# Designing a minibinder for a PaaI family thioesterase

Target, a PaaI family thioesterase from Lactobacillaceae: MDLIKYLGIETIELTAQKVRLRLAVTPQVSQPAGLVHGGINCVLAETAASLGASYQLDKNQQAVGSQINTSHLCAVRQGWLWVQATPVRQGRRQEVWIARTYQKSPAETTSLSTVTLSIINST

Starting binder: SWRLRRNTRNLLAGMRFTIRQVGEEQPRFARKLRKVVKKAEKIRSEKGLKKVMKELRKVFKEYERDMKRKGVPKFYRFTINEKNAEIVIREVPN

Predicted structure:
Amino acid sequence: MDLIKYLGIETIELTAQKVRLRLAVTPQVSQPAGLVHGGINCVLAETAASLGASYQLDKNQQAVGSQINTSHLCAVRQGWLWVQATPVRQGRRQEVWIARTYQKSPAETTSLSTVTLSIINST
Amino acid sequence: SWRLRRNTRNLLAGMRFTIRQVGEEQPRFARKLRKVVKKAEKIRSEKGLKKVMKELRKVFKEYERDMKRKGVPKFYRFTINEKNAEIVIREVPN
Repeated sequence: MDLIKYLGIETIELTAQKVRLRLAVTPQVSQPAGLVHGGINCVLAETAASLGASYQLDKNQQAVGSQINTSHLCAVRQGWLWVQATPVRQGRRQEVWIARTYQKSPAETTSLSTVTLSIINST
Repeated sequence: SWRLRRNTRNLLAGMRFTIRQVGEEQPRFARKLRKVVKKAEKIRSEKGLKKVMKELRKVFKEYERDMKRKGVPKFYRFTINEKNAEIVIREVPN
């Protein structure tokens, strides 16, 4: 069972220009104090950016995360947690995506991430 | 035209991505998608593009019926954007 399936991450919308995912807030994604673990924001952001970057790649290419920077803005306790990712740059060797987590709308951001992906050949 | 080439590229990218993401778990669906990919590689007109898109929608509907019949808890729903031929992928509950 991979991490995406283990965490119950659902694909809400997946294209090359926009990725939206969500997960249900359960004890599985919570830290001991009962809040969603901040690392979950990072997992959502990395997953969304990686799927979007991979969408238009050839079978001989892979998108591999090389950097993530995440600001955790609001505590999350219950309900659903979404992420929306959009590209900033889709270059030949590198893509940069911005990802926002939220519970109501992307404008009411609970975390903000930049994700850098290296595009490598699978020889 | 440039629009035909763009739309054909988008359709191919979406189908190839789908094969990569679900092909191991859904080999029959992947085989049908590969057949459509081969037809799409030969598209030379808007009429040809529309014909391939129509066939692809049938393949997507058959996949969805198969997933519902199998009772899987979640499956993918695929739709095709008519303006740019981009395949939009959503995961939905059964």

All structures and binding outcomes here are computer predictions, not measurements.

## The binder strand along target Leu14 and Thr15

Problem 1. Each step alters the template, the best design so far, initially the starting binder. Binder Glu86, in the second strand, rests against target Thr15. Would Glu86→Leu hurt the predicted grip?

Solution. Yes, it would weaken it, so the template stays. Leu86 loses Thr15 and only grazes target Tyr55 and Gln56, though binder Glu91 gains contact with target Glu10. Leucine's shorter, branched shape may reach Thr15 poorly.

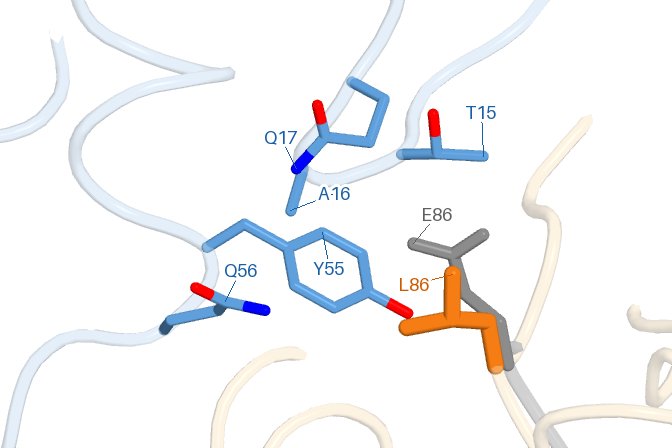
Glu86→Leu near target Thr15, Tyr55 and Gln56, with the old side chain gray, the new one orange and target residues blue. These views use one predicted model apiece and draw its polar contacts as dashes; the text goes by what most predictions agree on, which may be fewer bonds.

Problem 2. Starting again from binder Glu86 against target Thr15, what is the predicted effect of Glu86→Ser on binding?

Solution. Negative, and the replacement is dropped. Ser86 just brushes target Tyr55. Serine is probably too short to cover Thr15.

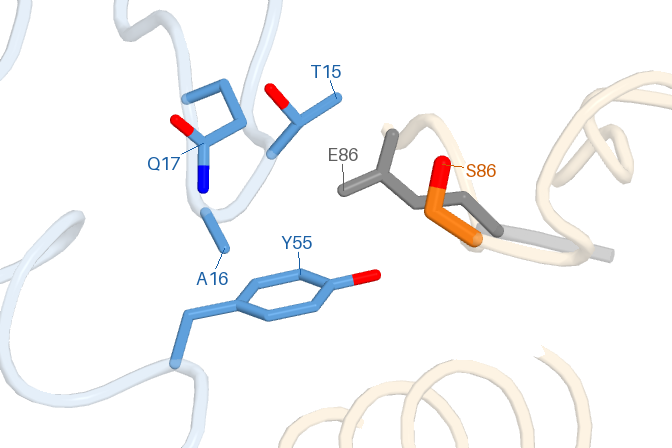
Glu86→Ser near target Thr15 and Tyr55.

Problem 3. Binder Ala13, in the first helix, touches target Gln56, while binder Glu86 and Val88 touch target Thr15. What does Ala13→Ser + Glu86→Lys + Val88→Pro do to predicted affinity?

Solution. It lowers it sharply, and the template stands. No reliable bound arrangement emerges. Proline lacks a backbone NH and tends to distort strands, making Pro88 a suspect, but the three effects cannot be separated.

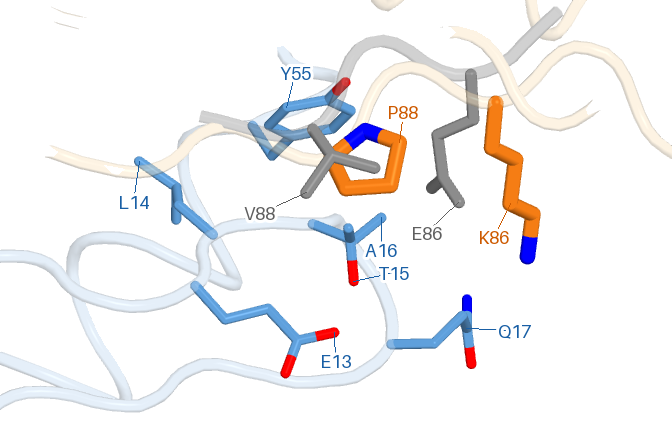
Glu86→Lys + Val88→Pro near target Leu14, Thr15 and Tyr55.

Problem 4. Binder Glu25, in the first helix, forms a salt bridge with target Lys5. Binder Ile89, in the second strand, lies against target Leu14 and hydrogen-bonds to it, backbone to backbone. Would Glu25→Leu + Ile89→Val loosen the modelled grip?

Solution. Yes, so neither is kept. Uncharged Leu25 loses the salt bridge. The smaller Val89 keeps the backbone bond but not the packing, and binder Val88 loses target Thr15. Any of these losses could contribute.

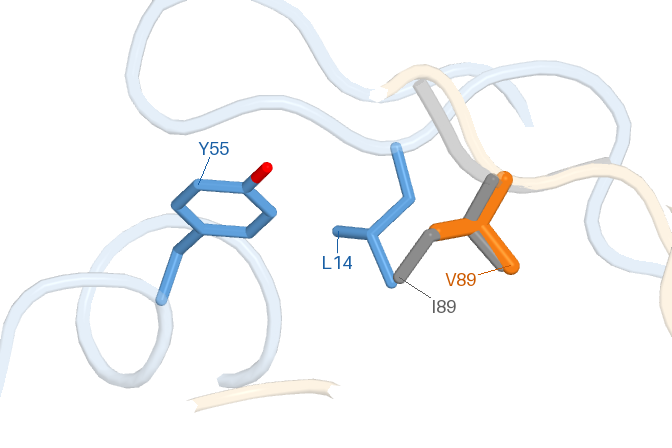
Ile89→Val beside target Leu14 and Tyr55.

Problem 5. Binder Ile89 both bonds to and packs against target Leu14. How does Ile89→Met alone affect predicted binding?

Solution. Negatively, and isoleucine stays. Met89 keeps both interactions, so the contacts do not explain the decline. Isoleucine, branched next to the backbone, may hold the strand's shape better than flexible methionine.

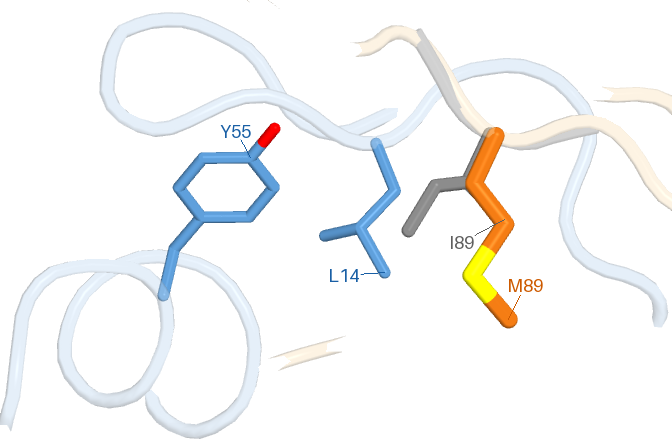
Ile89→Met beside target Leu14 and Tyr55.

## The binder's helices and nearby positions

Problem 6. Binder Thr18, in the first helix, and Glu82, in a loop, make no lasting contact with the target. What does Thr18→Ile + Glu82→Pro do to computed affinity?

Solution. It raises it, and this variant becomes the template. Neither new residue engages the target, so the benefit is presumably indirect. Isoleucine suits a helix better than threonine and proline can stiffen a loop, but neither is tested alone.

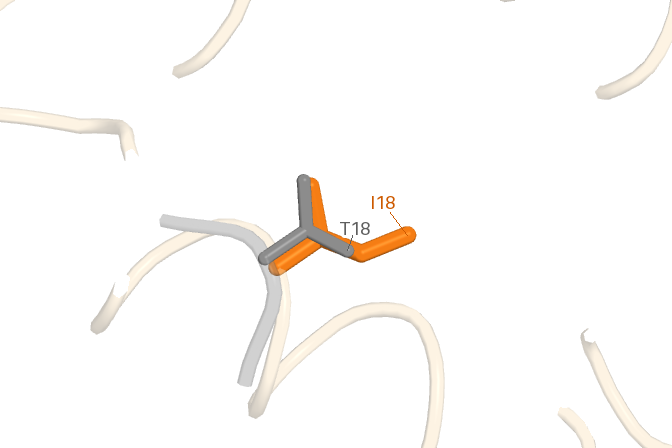
Thr18→Ile, with no target residue close enough to draw.

Problem 7. In this template, binder Ala13 only skims target Tyr55 and Gln56. Binder Gln21, in the same helix, and Pro93, in the second strand, have no steady target partner. Would Ala13→Pro + Gln21→Leu + Pro93→Ser hurt the predicted grip?

Solution. No, it would improve it, and all three enter the template. Pro13 settles against Gln56, while Leu21 and Ser93 remain unengaged. Proline's ring may offer a better packing surface, although the gain belongs to the trio.

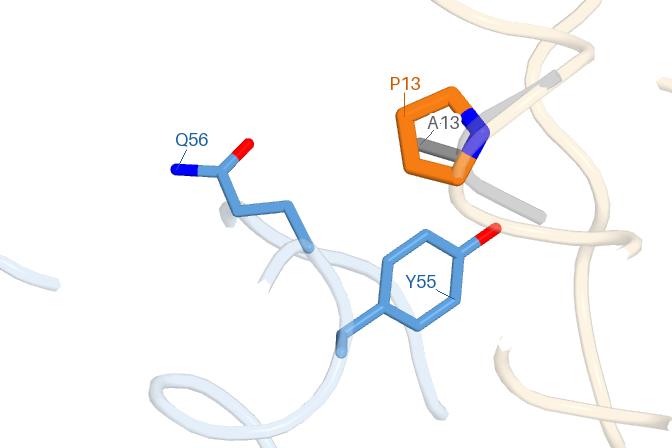
Ala13→Pro beside target Tyr55 and Gln56.

Problem 8. Binder Arg20, in the first helix, hydrogen-bonds to the backbones of target Ser54 and Leu57 and leans on target Lys59. What is the expected effect of Arg20→Asn on binding?

Solution. Negative, so arginine remains. Asn20 loses both bonds and scarcely meets Lys59. It is probably too short to reach the backbone oxygens where the target helix ends.

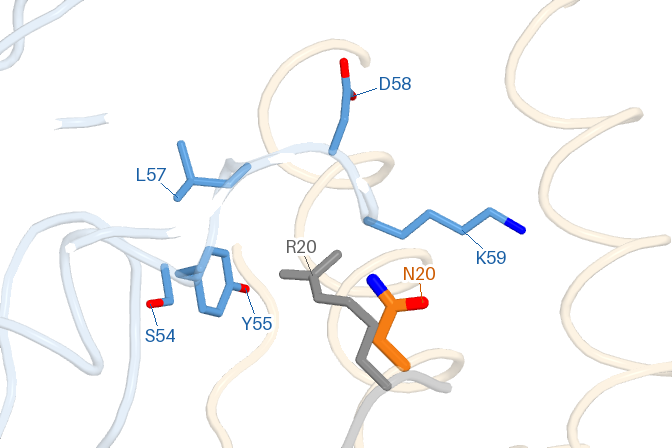
Arg20→Asn near target Ser54, Leu57 and Lys59.

Problem 9. Binder Arg20 again starts in contact with target Ser54, Leu57 and Lys59. What does Arg20→Lys do to predicted affinity?

Solution. It lowers it, and the template is unchanged. Lys20 keeps only the bond to Ser54. Positive charge seems insufficient: arginine's broad guanidinium group can bridge two backbone sites more readily than lysine's single amine.

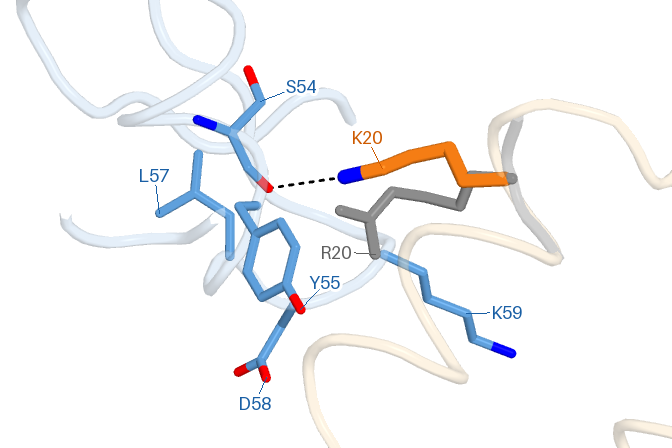
Arg20→Lys near target Ser54, Leu57 and Lys59.

Problem 10. Binder Arg28, in the second helix, has no regular target contact. Would Arg28→Asp weaken the modelled grip?

Solution. No, it should hold about steady, and the template keeps arginine. Asp28 finds no partner either, which probably explains why reversing the charge matters so little.

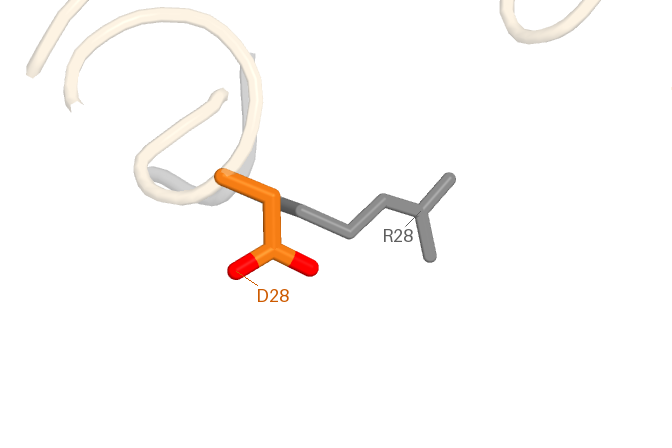
Arg28→Asp, with no target residue close enough to draw.

## The target's strand edge and its surroundings

Problem 11. Binder Ile89 pairs with the backbone of target Leu14 and packs against that residue. What is the predicted effect of Ile89→Tyr on binding?

Solution. Negative, and strongly so; the replacement is discarded. The binder no longer has a dependable placement. A large aromatic ring probably crowds the space beside Leu14 and disrupts strand pairing.

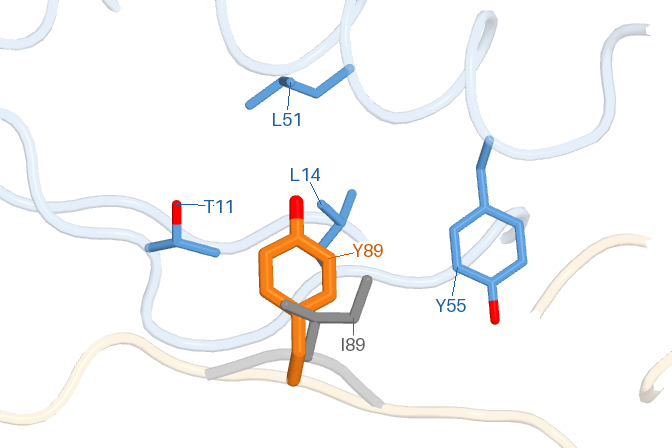
Ile89→Tyr laid onto the template's pose, near target Thr11, Leu14, Leu51 and Tyr55.

Problem 12. Binder Glu24, in the first helix, makes no persistent target contact. What does Glu24→Lys do to computed affinity?

Solution. It leaves it essentially unchanged, and the template stays. Lys24 is also unengaged, so either charge appears acceptable here.

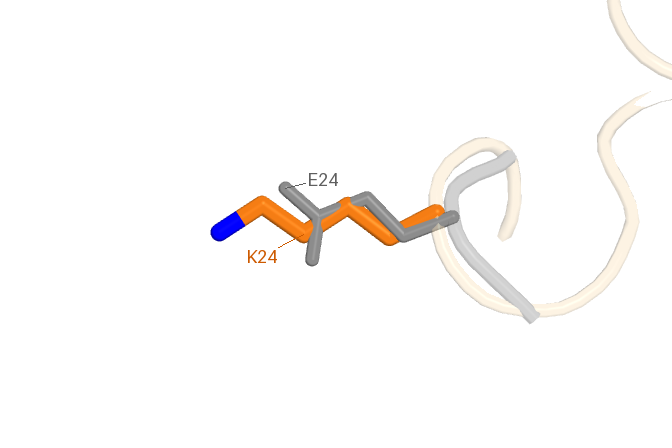
Glu24→Lys, with no target residue close enough to draw.

Problem 13. Binder Glu91, in the second strand, packs against target Thr11, pairs with its backbone and makes a further hydrogen bond to that backbone. Would Glu91→Thr hurt the predicted grip?

Solution. Yes, severely, so glutamate stays. Thr91 retains these interactions and adds target Glu10, while binder Val88 shifts from target Thr15 to Glu13. The contacts do not account for so large a drop, though glutamate's length or charge may matter.

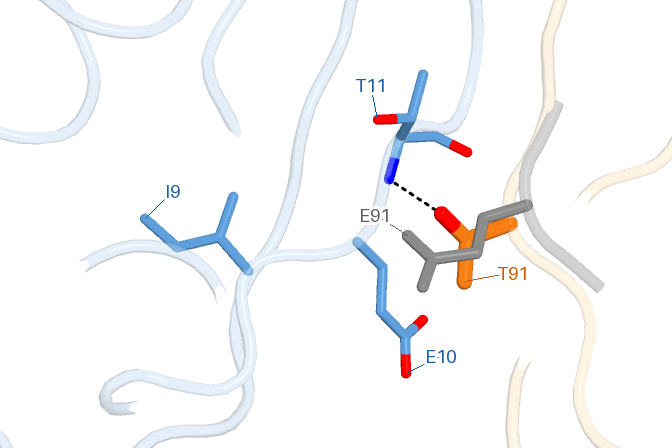
Glu91→Thr near target Ile9, Glu10 and Thr11.

Problem 14. Binder Glu86 still rests on target Thr15. How does Glu86→Met affect modelled binding?

Solution. Positively, and the template takes it on. Met86 keeps Thr15 and adds target Ala16 and Tyr55. Its long, unbranched, nonpolar side chain probably preserves the reach that leucine and serine lack while covering more hydrophobic surface than glutamate.

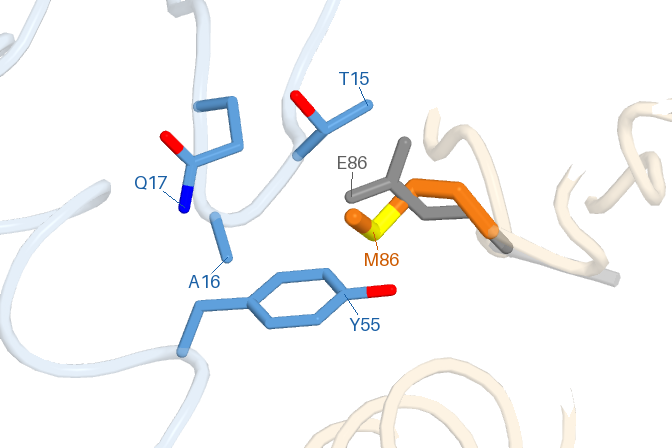
Glu86→Met near target Thr15, Ala16 and Tyr55.

## The surface around target Tyr55

Problem 15. Binder Gly14, in the first helix, lightly brushes target Tyr55. What does Gly14→Phe do to predicted affinity?

Solution. It lowers it greatly, and glycine is retained. No convincing complex forms in the prediction. Glycine's lack of a side chain probably lets the helix approach Tyr55, leaving no room for a ring.

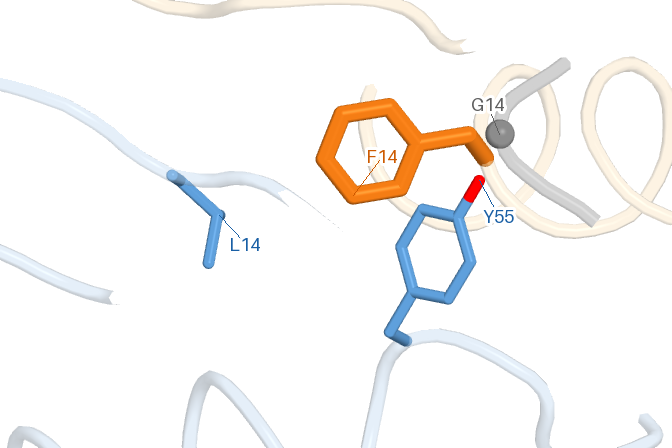
Gly14→Phe near target Leu14 and Tyr55.

Problem 16. Binder Phe17, in the first helix, lies against target Leu14, Ser54 and Tyr55. Binder Ile87 hydrogen-bonds through its backbone to Tyr55, and binder Ile89 holds Leu14. Would Phe17→Val + Ile87→Leu + Ile89→Trp weaken the expected grip?

Solution. Yes, drastically, and none is adopted. The binding arrangement becomes uncertain. Valine removes a broad aromatic surface, and tryptophan may crowd position 89 as tyrosine seems to, but no single replacement can be blamed.

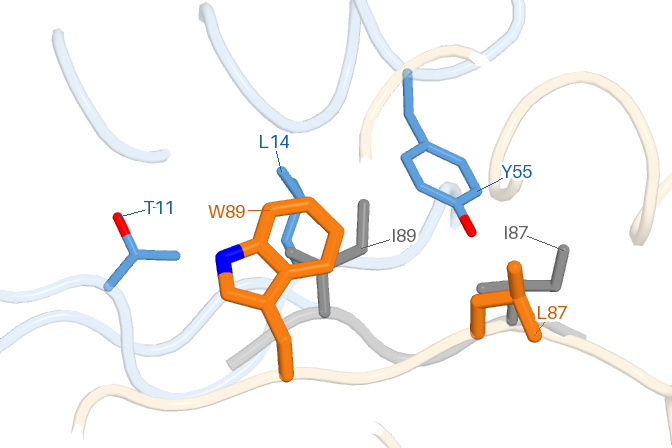
Ile87→Leu + Ile89→Trp near target Thr11, Leu14 and Tyr55.

Problem 17. Binder Gly14 grazes target Tyr55, while binder Ile89 and Glu91 pair with target Leu14 and Thr11, respectively. What is the predicted effect of Gly14→Ala + Ile89→Val + Glu91→Gln on binding?

Solution. Negative, by a wide margin, so the template stands. Ala14 and Val89 both press on Tyr55, and Val89 still holds Leu14. Gln91 gains target Glu10 and stays paired with Thr11 but loses the additional hydrogen bond. Elsewhere, binder Arg20 loses target Leu57 and Lys59, and binder Met86 loses target Ala16. The binder may have shifted, though the responsible replacement is unclear.

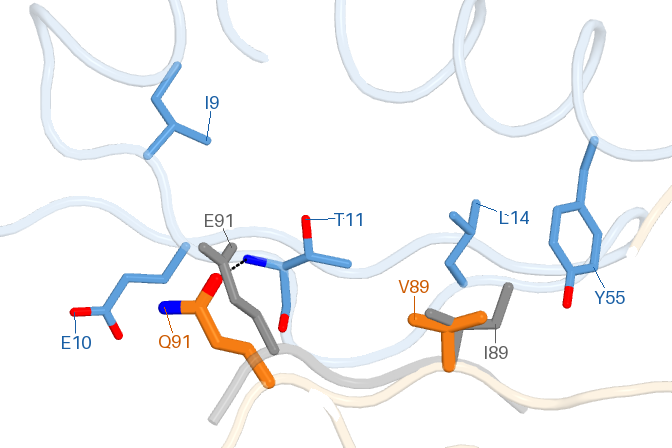
Ile89→Val + Glu91→Gln near target Glu10, Thr11, Leu14 and Tyr55.

Problem 18. Binder Gly14 sits just within reach of target Tyr55. What does Gly14→Met alone do to computed affinity?

Solution. It lowers it steeply, and the replacement is set aside. No trustworthy bound position is found. Even a flexible side chain appears too bulky here, supporting the idea of a tight approach.

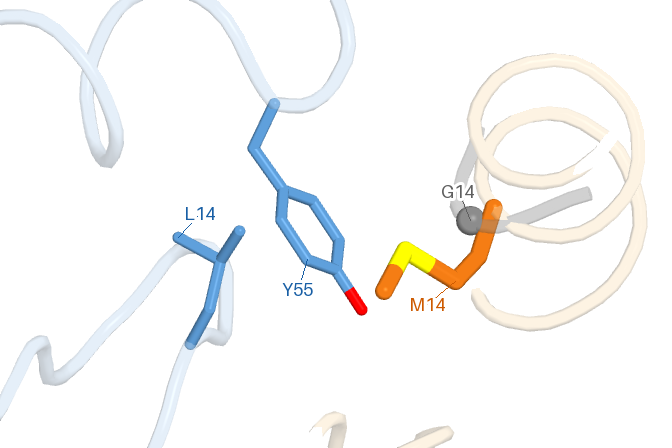
Gly14→Met near target Leu14 and Tyr55.

## The whole interface

The best design comes from step 14 and carries Ala13→Pro + Thr18→Ile + Gln21→Leu + Glu82→Pro + Glu86→Met + Pro93→Ser. It is predicted to bind far better than the starting binder, with a confidently modelled interface.

Final binder: SWRLRRNTRNLLPGMRFIIRLVGEEQPRFARKLRKVVKKAEKIRSEKGLKKVMKELRKVFKEYERDMKRKGVPKFYRFTINPKNAMIVIREVSN

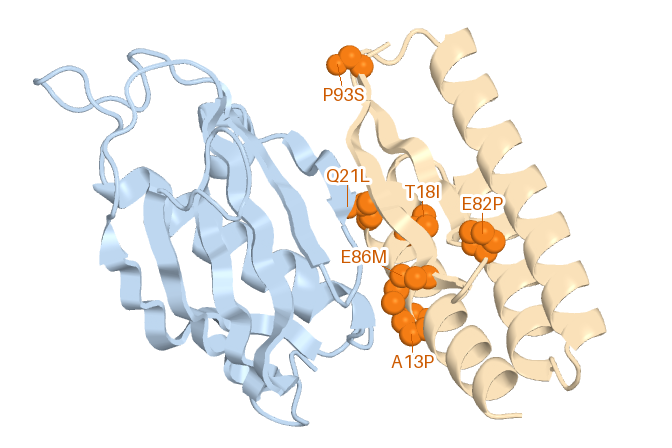
The final complex, with the target pale blue, the binder pale orange and side chains that differ from the start as orange spheres.

The predictions favor a binder strand paired with the target's edge from Thr11 to Leu14. On that strand they prefer isoleucine at 89 against target Leu14, glutamate at 91 against target Thr11, and long, nonpolar methionine at 86 across target Thr15, Ala16 and Tyr55. Binder Ile87 bonds through its backbone to target Tyr55, binder Val88 and Arg90 cover target Thr15 and Ile12, and binder Lys74 forms a salt bridge with target Glu10. None of these four is varied alone.

On the binder's first helix, the predictions favor glycine at 14 beside target Tyr55 and arginine at 20 to bridge the backbones of target Ser54 and Leu57. The best design also places aromatic Phe17 over target Leu14, Ser54 and Tyr55, and Pro13 against target Gln56, although their individual contributions are not isolated.

Charge reversals at binder positions 24 and 28 appear tolerated. The predictions argue against bulk at 14, methionine or large rings at 89, leucine or serine at 86, shorter substitutes for Arg20 and threonine at 91, and they cast suspicion on proline in the middle of the pairing strand.